# Shaping a nanobody against a MerR family regulator

A glutamate projects from a helix of the target, a bacterial MerR family transcriptional regulator, and offers its carboxylate to a loop of the starting nanobody. Along the same helical face lie a lysine, an arginine and a strip of aliphatic side chains, so the site mixes charged and greasy surfaces.

Target sequence: MSVIVKKLYYSISEVCEMTQLKQYVLRYWENEFDILQPSKNRSGNRIYTKEDIENILVIKRLLYDEKYTIEGAKKVLSEEESHATIQTETDTIQLFREIKSDIMSIIKDLK

Starting nanobody: EVQLVESGGGQVETGGSLRLSCQASGSTDTILEMAWFRQRPGKEREFVATILDLSGRTTYGSSVKGRFTISRDNAKSTVYLQMNSLKPEDTAVYYCYAKLQPGESWGQGTQVTVSS

Folding the sequences together gives this model.
């Protein structure tokens, strides 16, 4: 039976092809980075979600493009986690302000 | 397959602002991330900013952090780069990039020139 819906899980070989990384690099990053913790199937093989692949791409950007050390990248990821929380709260407040403004405009147009 | 078309490049004075756009078409459901890279005169292509498809998480190069902002429209088909406080060293060809499942796609590039 062929899969009818969007692919949910990826093998390590598929992820390596997609990210242009070697398997030993991904296994090493698992040990180094808390954000990269893929599940394993019943056979003990790693399975990756799209979220896992996105985390791999973030790590790759920091190490390869921005030339961070492993420890530097860990620090940035920890700081980004804190900033993302703060940014989400700020975005929520801004969204409520925009909704309020839109509602006031609609009321005005109704006369 | 995904095709990328940049727009919004041009000439601006130091301290000025520009907004780049990149419209993606084709199999856009295969996109994992969209990004901006640039190539300054005599330099290799360098990372500027990225936005991940699922999470919307953004990452910036150290030389542009705090001045540039990457964002996208609600349909996730158009990505923007808001460039504020521009400096002459920001002069470059800016490329839109998409990482796909599998492969990748590059735009043709748009010239940004920041005059003194």

Numbering runs sequentially along each chain and follows no antibody scheme. All structures and effects here are computed rather than measured, and each outcome reflects how a predicted interface is rated.

The glutamate is target Glu54. It accepts hydrogen bonds from the backbone of binder Asp53, Leu54 and Ser55 in CDR2, and from the Ser55 hydroxyl. Binder Leu32 and Leu52 cover the aliphatic strip, while binder Glu33, Asp53 and Arg57 form salt bridges with target Arg61, Lys50 and Glu80, respectively. CDR3 reaches target Tyr10 and Met18, and the framework meets target Arg61, Asp65 and Glu66.

Each variant is compared with the parent sequence, meaning the best design up to that point. Replacements are always in the binder.

## 1. p.Leu52Trp

The CDR2 replacement p.Leu52Trp scores far below the parent sequence. Leucine rests against target Glu54 and Val58, and tryptophan extends that contact to Leu57. Binder Thr50 also gains a hydrogen bond to target Arg61. However, binder Asp53 loses its backbone bond to target Glu54, and binder Leu54 comes away from target Lys50. The bulky indole probably wins its extra surface by displacing the neighbouring loop.

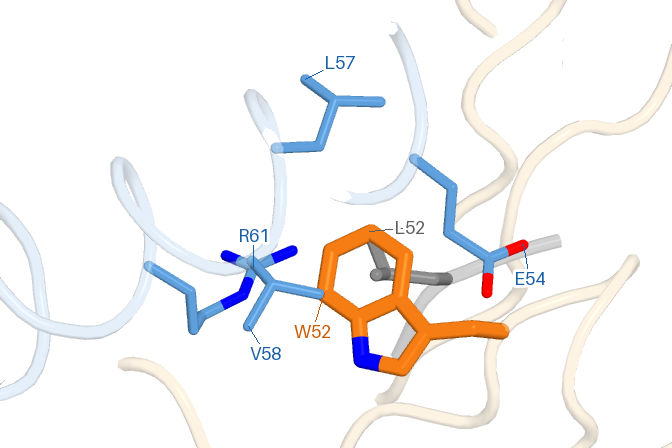
The p.Leu52Trp site, with the old side chain gray, the new one orange, and target Glu54, Leu57, Val58 and Arg61 blue. Each close-up shows one of several predicted models, with close polar atoms joined by dashes; a bond that most other predictions lack is treated as absent in the text.

## 2. p.Leu32Tyr/p.Glu33Tyr/p.Arg57Lys/p.Tyr97Trp

These replacements, spread over all three CDRs, are predicted to destabilize the complex severely. In the parent sequence, Leu32 lies on target Lys50, Ile53 and Leu57, Glu33 and Arg57 form salt bridges, and Tyr97 grazes target Arg61. The variant has no reliable placement on the target. Losing the acid opposite Arg61 while adding large rings is a plausible cause, but the individual effects cannot be separated.

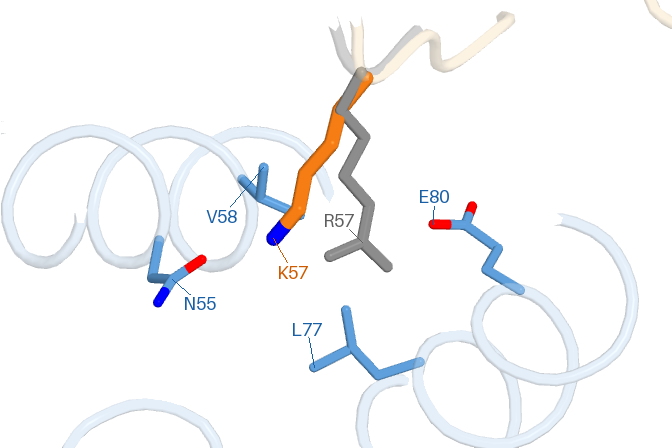
The p.Arg57Lys replacement overlaid on the parent pose, with target Asn55, Val58, Leu77 and Glu80.

## 3. p.Leu52Lys/p.Asp53Glu/p.Ser55Thr/p.Arg57Ser

With CDR2 rewritten this way, the design comes out far behind in the prediction, and its docking is uncertain. The original residues surround target Glu54, cover Val58 and pair with Lys50 and Glu80. Aspartate to glutamate and serine to threonine look conservative, yet an extra carbon can misalign a tight hydrogen-bonding loop. A charge in place of binder Leu52, or the loss of Arg57, could matter just as much.

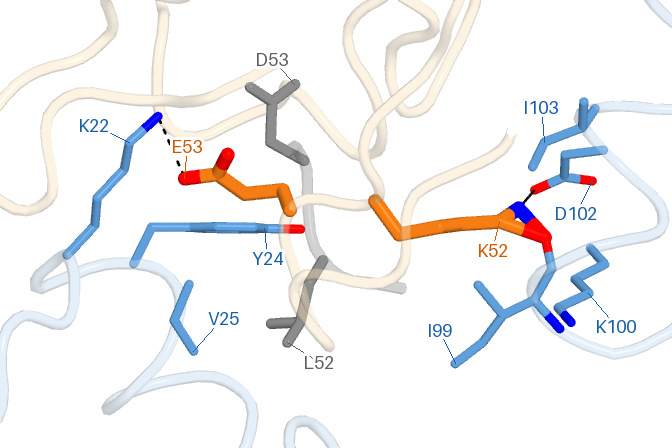
A view of p.Asp53Glu and p.Leu52Lys, with target residues including Lys22, Tyr24, Lys100 and Asp102.

## 4. p.Pro102Tyr

In CDR3, p.Pro102Tyr is expected to help. Proline makes no consistent contact with the target, whereas tyrosine lies against target Glu17 and Met18. An aromatic ring suits both the methionine thioether and the methylene groups of glutamate. That added surface appears to outweigh the loss of packing between binder Leu32 and target Lys50. Tyr102 is carried forward.

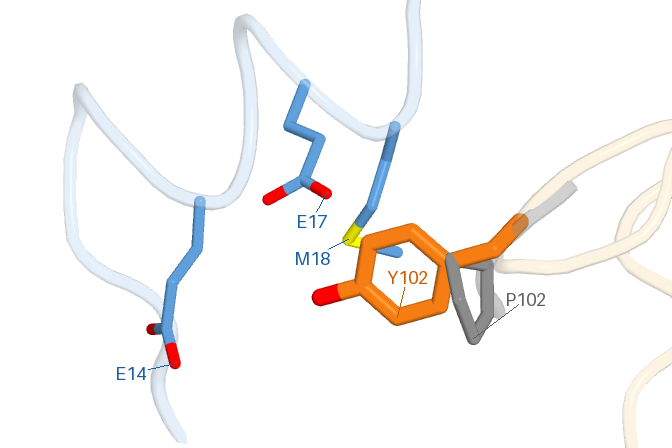
The p.Pro102Tyr site beside target Glu14, Glu17 and Met18.

## 5. p.Leu32Lys/p.Asp53Tyr/p.Arg57Tyr/p.Thr59Pro

The modelled interaction gets much weaker with this set, and no dependable arrangement of the chains emerges. The tyrosines remove the charges that pair with target Lys50 and Glu80, and lysine replaces a leucine resting on target Leu57. Binder Thr59 only brushes the target, but proline there could distort the strand leaving CDR2. Any of these may contribute.

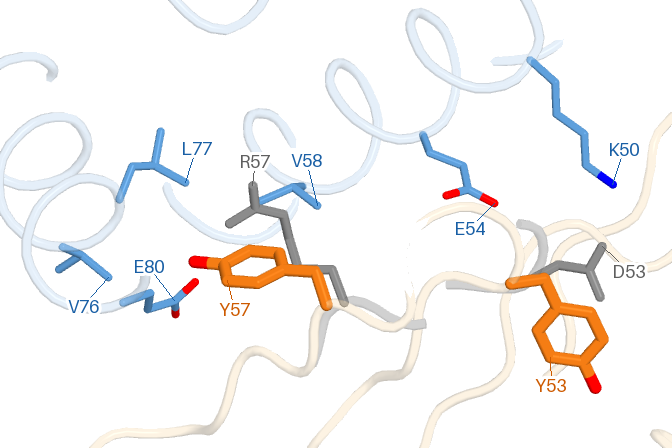
The p.Arg57Tyr and p.Asp53Tyr replacements superimposed on the parent pose, with target Lys50, Glu54, Val58 and Glu80.

## 6. p.Leu32Phe/p.Glu33Tyr/p.Leu54Phe/p.Thr59Val

This more hydrophobic variant scores far below the parent sequence. Rings replace the leucine on target Leu57, the glutamate paired with target Arg61, and the leucine on target Lys50 and Glu51, while valine removes the hydroxyl of binder Thr59. The new contacts are too uncertain to read. As in variant 2, the Arg61 salt bridge is sacrificed, which makes p.Glu33Tyr a suspect without isolating it.

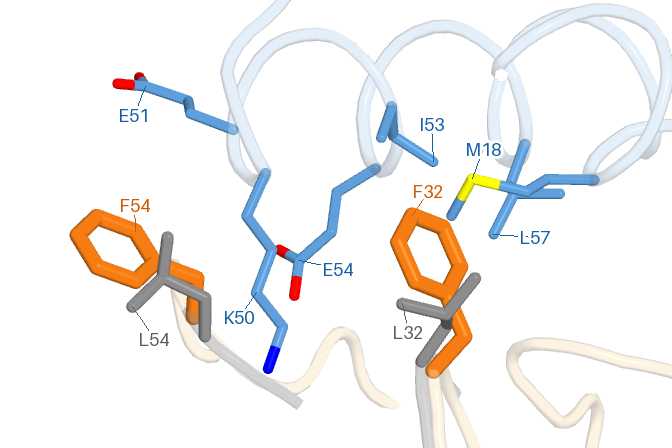
The p.Leu32Phe and p.Leu54Phe replacements placed on the parent pose, near target Met18, Lys50, Glu51 and Leu57.

## 7. p.Leu32Asn

On its own, p.Leu32Asn in CDR1 is expected to hurt. Leucine packs against target Leu57, but asparagine merely skims that residue and its neighbours, including Met18 and Ile53. New packing between binder Gln101 and target Tyr10 does not compensate. Since the two side chains have similar shapes, the likely lesson is that this greasy patch prefers a nonpolar partner to an amide.

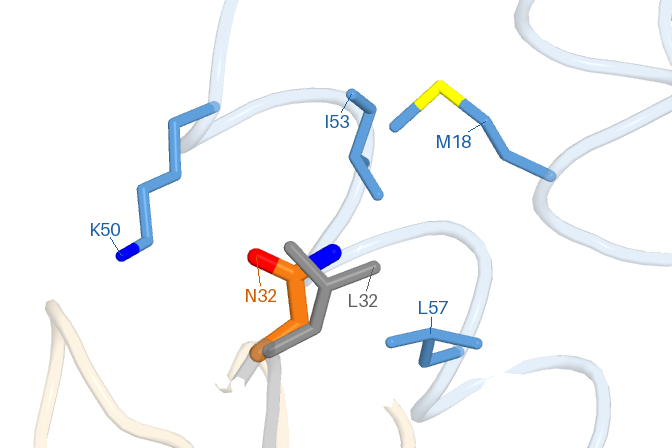
The p.Leu32Asn site among target Met18, Lys50, Ile53 and Leu57.

## 8. p.Lys99Ile

The CDR3 replacement p.Lys99Ile is predicted to destabilize the complex greatly. Lysine donates a hydrogen bond to the backbone of target Met18. Isoleucine is shorter, branched and has no side-chain donor, and with it the nanobody finds no convincing position. The reach and polar tip of lysine seem to matter here, although an effect on the shape of CDR3 is also possible.

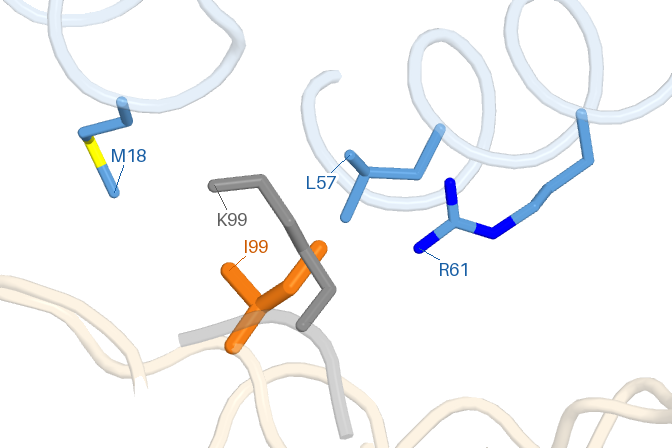
A view of p.Lys99Ile with target Met18, Leu57 and Arg61.

## 9. p.Leu32Phe/p.Asp53Asn/p.Leu54His/p.Ser55Ala

Together these replacements come out far behind in the prediction, leaving the binding geometry unresolved. Asparagine lacks the charge that pairs with target Lys50, histidine changes the surface facing target Lys50 and Glu51, and alanine lacks the hydroxyl that bonds to target Glu54. Erosion of this CDR2 network is a reasonable explanation. The role of the phenylalanine facing target Leu57 cannot be judged in such company.

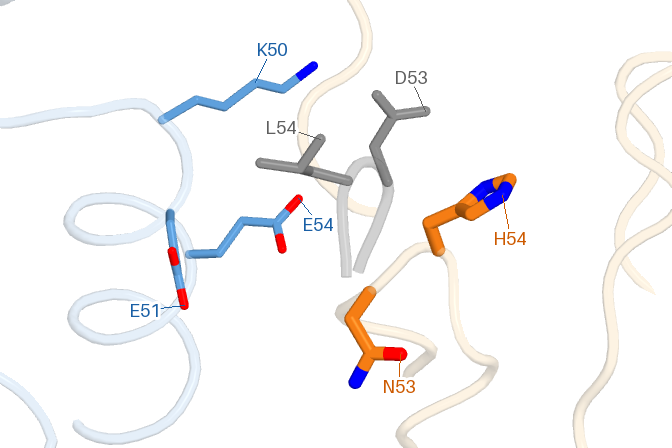
The p.Leu54His and p.Asp53Asn replacements overlaid on the parent pose, with target Lys50, Glu51 and Glu54.

## 10. p.Ser55Asn

With p.Ser55Asn, the modelled interaction gets much weaker. Serine bonds to target Glu54 through both backbone and side chain, whereas asparagine keeps only the backbone bond. Binder Leu32 and Thr59 gain packing on target Lys50 and Leu62, respectively, without repairing the loss. Asparagine can donate hydrogen bonds too, so the problem is probably geometric: the short serine holds its donor where the carboxylate can use it.

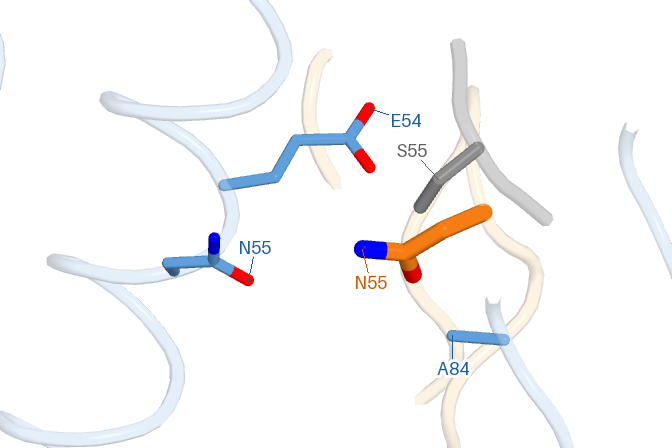
The p.Ser55Asn site with target Glu54, Asn55 and Ala84.

## 11. p.Leu54Phe

The p.Leu54Phe variant scores about level with the parent sequence. Phenylalanine preserves the packing on target Lys50 and Glu51 and the backbone bond to Glu54, and it also leans on Glu54. The nanobody shifts, bringing binder Leu32 onto target Met18 and pulling binder Leu52 off target Val58. Binder Asp53 loses its salt bridge to Lys50 but escapes the nearby negative charge of Glu54. Gains and losses apparently cancel, and leucine stays.

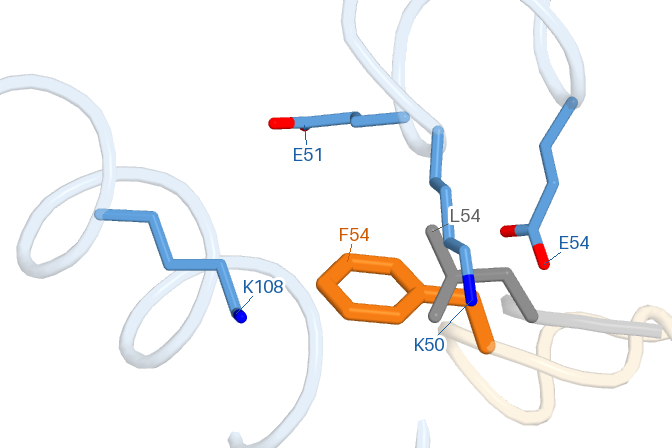
A view of p.Leu54Phe with target Lys50, Glu51, Glu54 and Lys108.

## 12. p.Gln101Leu

In CDR3, p.Gln101Leu is predicted to destabilize the complex. Glutamine hydrogen-bonds to target Tyr10 and rests on Met18. Leucine makes only glancing contact with either, and the nanobody moves, with binder Leu32 regaining target Lys50. A greasier side chain seems to offer little beside a methionine unless its shape lets it settle there.

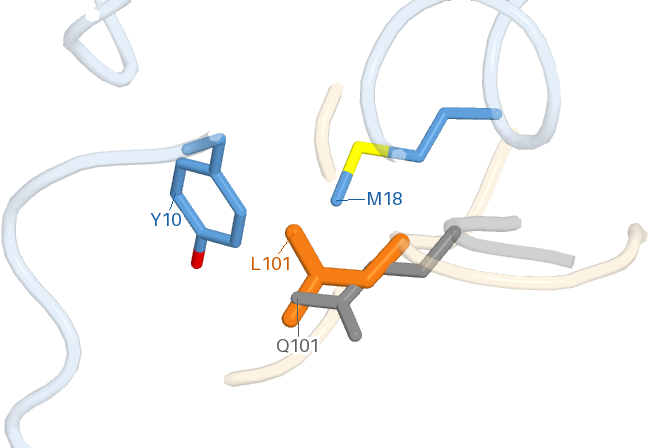
The p.Gln101Leu site beside target Tyr10 and Met18.

## 13. p.Leu52Met

The p.Leu52Met variant comes out ahead in the prediction. In the current parent sequence, leucine touches target Glu54, Leu57 and Val58, and methionine touches the same residues, so these contacts alone do not explain the gain. Its flexible, unbranched chain may follow the helix more comfortably, without the bulk of tryptophan. Elsewhere, binder Thr59 now packs against target Leu62. Met52 joins Tyr102 in the parent sequence.

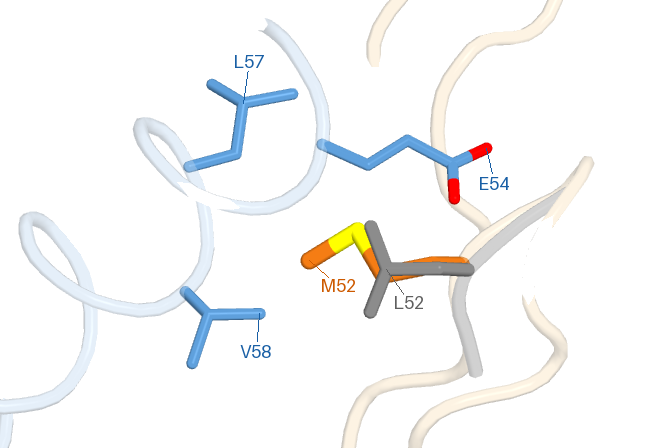
The p.Leu52Met site against target Glu54, Leu57 and Val58.

## 14. p.Glu33Val/p.Met52Arg/p.Asp53Leu/p.Tyr102Asp

This combination is expected to hurt badly, and it yields no trustworthy model of the complex. The acids paired with target Arg61 and Lys50 become hydrocarbons. Meanwhile, arginine replaces the methionine on target Leu57 and Val58, and aspartate replaces the ring beside target Glu17, where it could be repelled. Each change looks mismatched to its surroundings, though their shares of the loss are unknown.

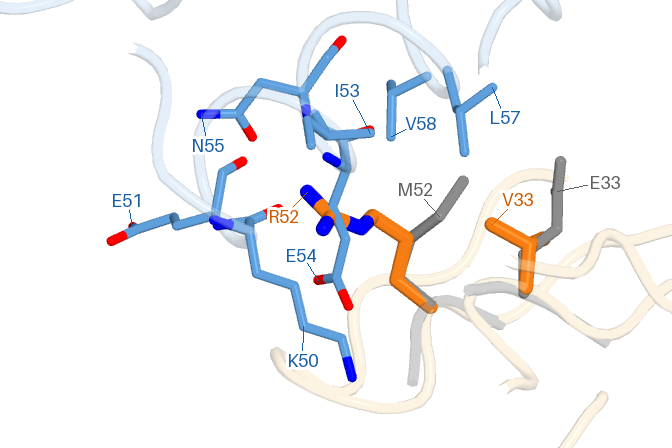
The p.Met52Arg and p.Glu33Val replacements superimposed on the parent pose, with target residues including Lys50, Glu54, Leu57 and Val58.

## 15. p.Met52Asn

Taken alone, p.Met52Asn scores far below the parent sequence. Methionine covers target Glu54, Leu57 and Val58, while the asparagine variant cannot be placed with confidence. A short amide would cover less of this surface and shed water with little in return. Read alongside leucine and tryptophan, it suggests that binder position 52 needs a nonpolar side chain of moderate size.

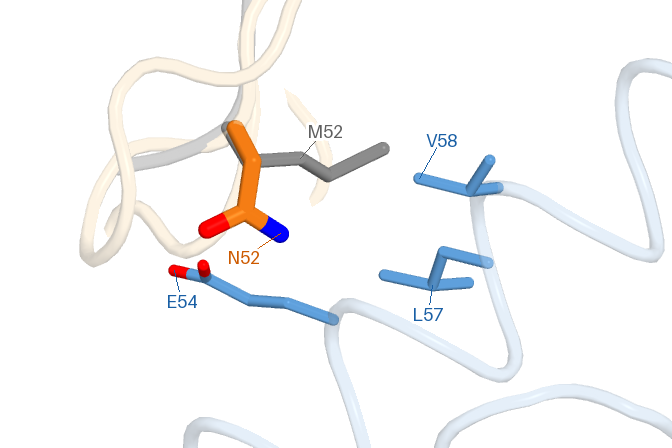
The p.Met52Asn replacement placed on the parent pose, with target Glu54, Leu57 and Val58.

## 16. p.Ser55Phe

The modelled interaction gets weaker with p.Ser55Phe. The ring finds packing on target Glu51 but gives up the backbone and side-chain bonds that serine makes to Glu54. That packing may be why the penalty is milder than for asparagine, although the parent sequences differ. Both results point to the value of the serine hydroxyl.

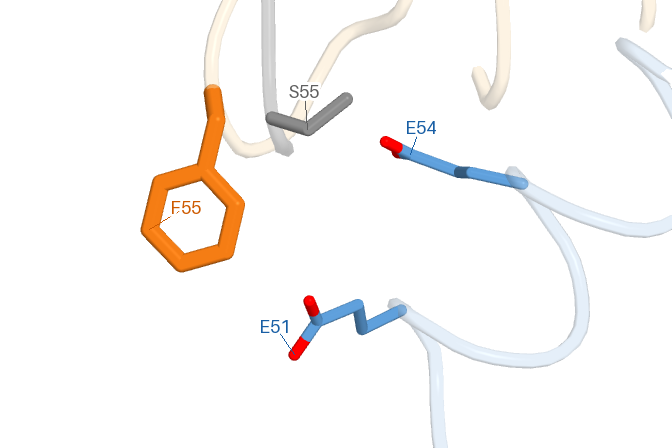
A view of p.Ser55Phe with target Glu51 and Glu54.

## 17. p.Thr30Ser/p.Leu32Phe/p.Thr59Leu/p.Gln101Thr

These replacements are together predicted to stabilize the complex, and all are carried forward. Where Leu32 touches target Lys50 and Leu57, Phe32 spans Tyr10, Met18, Lys50 and Ile53. Leu59 keeps the threonine's contact with target Leu62 and adds Arg61. Thr101 stays on target Met18 but lacks the hydrogen bond to Tyr10, and binder position 30 makes no lasting contact before or after.

Nearby, binder Ile31 gains a backbone hydrogen bond to target Lys50 and binder Lys99 settles against target Leu57, while binder Arg57 loses its salt bridge to target Glu80. Broader nonpolar packing plausibly outweighs the lost polar contacts, but no single replacement can take the credit. Phe32 also appears in variants 6 and 9, a reminder that a poor combination does not condemn each of its members.

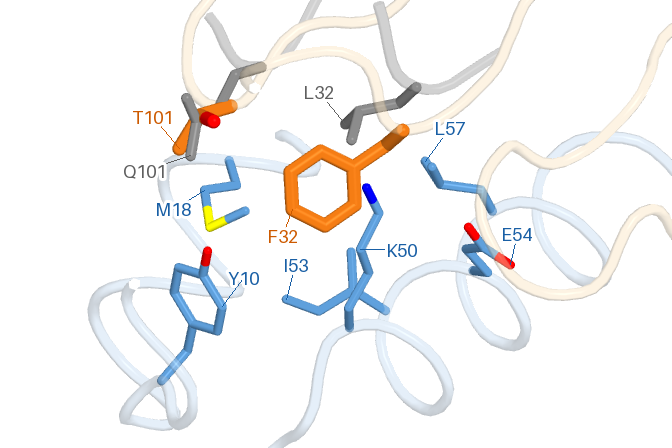
The p.Leu32Phe and p.Gln101Thr sites among target Tyr10, Met18, Lys50, Ile53 and Leu57.

## 18. p.Phe32Lys/p.Met52Tyr/p.Ser55His/p.Leu59Ile

This variant falls far behind the parent sequence in the prediction, with no well-defined docking. Lysine brings a charge to the patch around target Met18 and Ile53, tyrosine adds bulk over target Leu57 and Val58, and histidine removes the hydroxyl serving target Glu54. Isoleucine changes the branching beside target Arg61 and Leu62. The first three echo unfavourable single replacements at those positions, so several penalties probably add up.

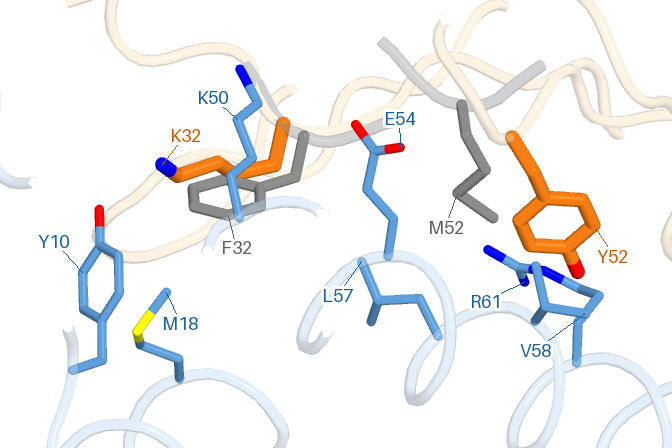
The p.Met52Tyr and p.Phe32Lys replacements overlaid on the parent pose, with target Tyr10, Met18, Glu54, Leu57 and Val58.

## What this target wants from a binder

The best design is variant 17, which scores far above the starting nanobody and has a confidently predicted interface. It carries p.Thr30Ser/p.Leu32Phe/p.Leu52Met/p.Thr59Leu/p.Gln101Thr/p.Pro102Tyr.

Final sequence: EVQLVESGGGQVETGGSLRLSCQASGSTDSIFEMAWFRQRPGKEREFVATIMDLSGRTLYGSSVKGRFTISRDNAKSTVYLQMNSLKPEDTAVYYCYAKLTYGESWGQGTQVTVSS

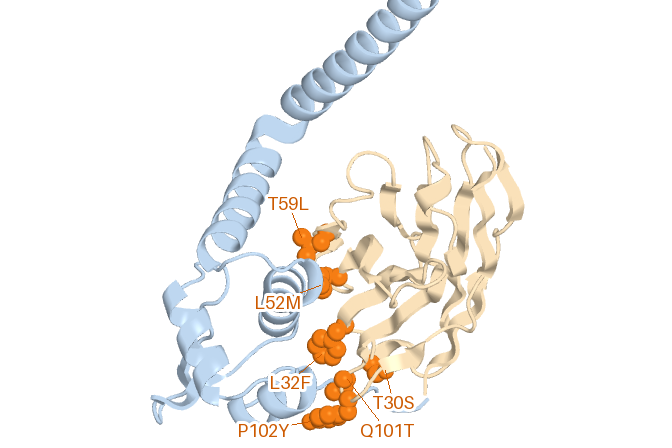
The whole final complex, with the target pale blue, the binder pale orange and the side chains that differ from the start as orange spheres.

The predictions favor a CDR2 loop that holds target Glu54 with its backbone and a small hydroxyl at binder position 55. They also favor a long donor, binder Lys99, reaching the backbone of target Met18. Binder Glu33 and Asp53 remain paired with target Arg61 and Lys50, although the case for these acids rests on combined replacements only. Framework Phe37, Phe47 and Ser62 extend the interface along target Arg61 to Glu66 and are untested.

Around these polar anchors, the models prefer well-fitted packing: a flexible, medium-sized nonpolar side chain at binder position 52 and a tyrosine at 102 over target Glu17 and Met18. Phe32, Leu59 and Thr101 are supported as a group, and binder position 54 accepts leucine or phenylalanine. The changes predicted to be best avoided are an amide at 32 or 52, a large ring at 52, larger side chains at 55, isoleucine at 99, leucine at 101, and sweeping replacements that dismantle the polar contacts of CDR2.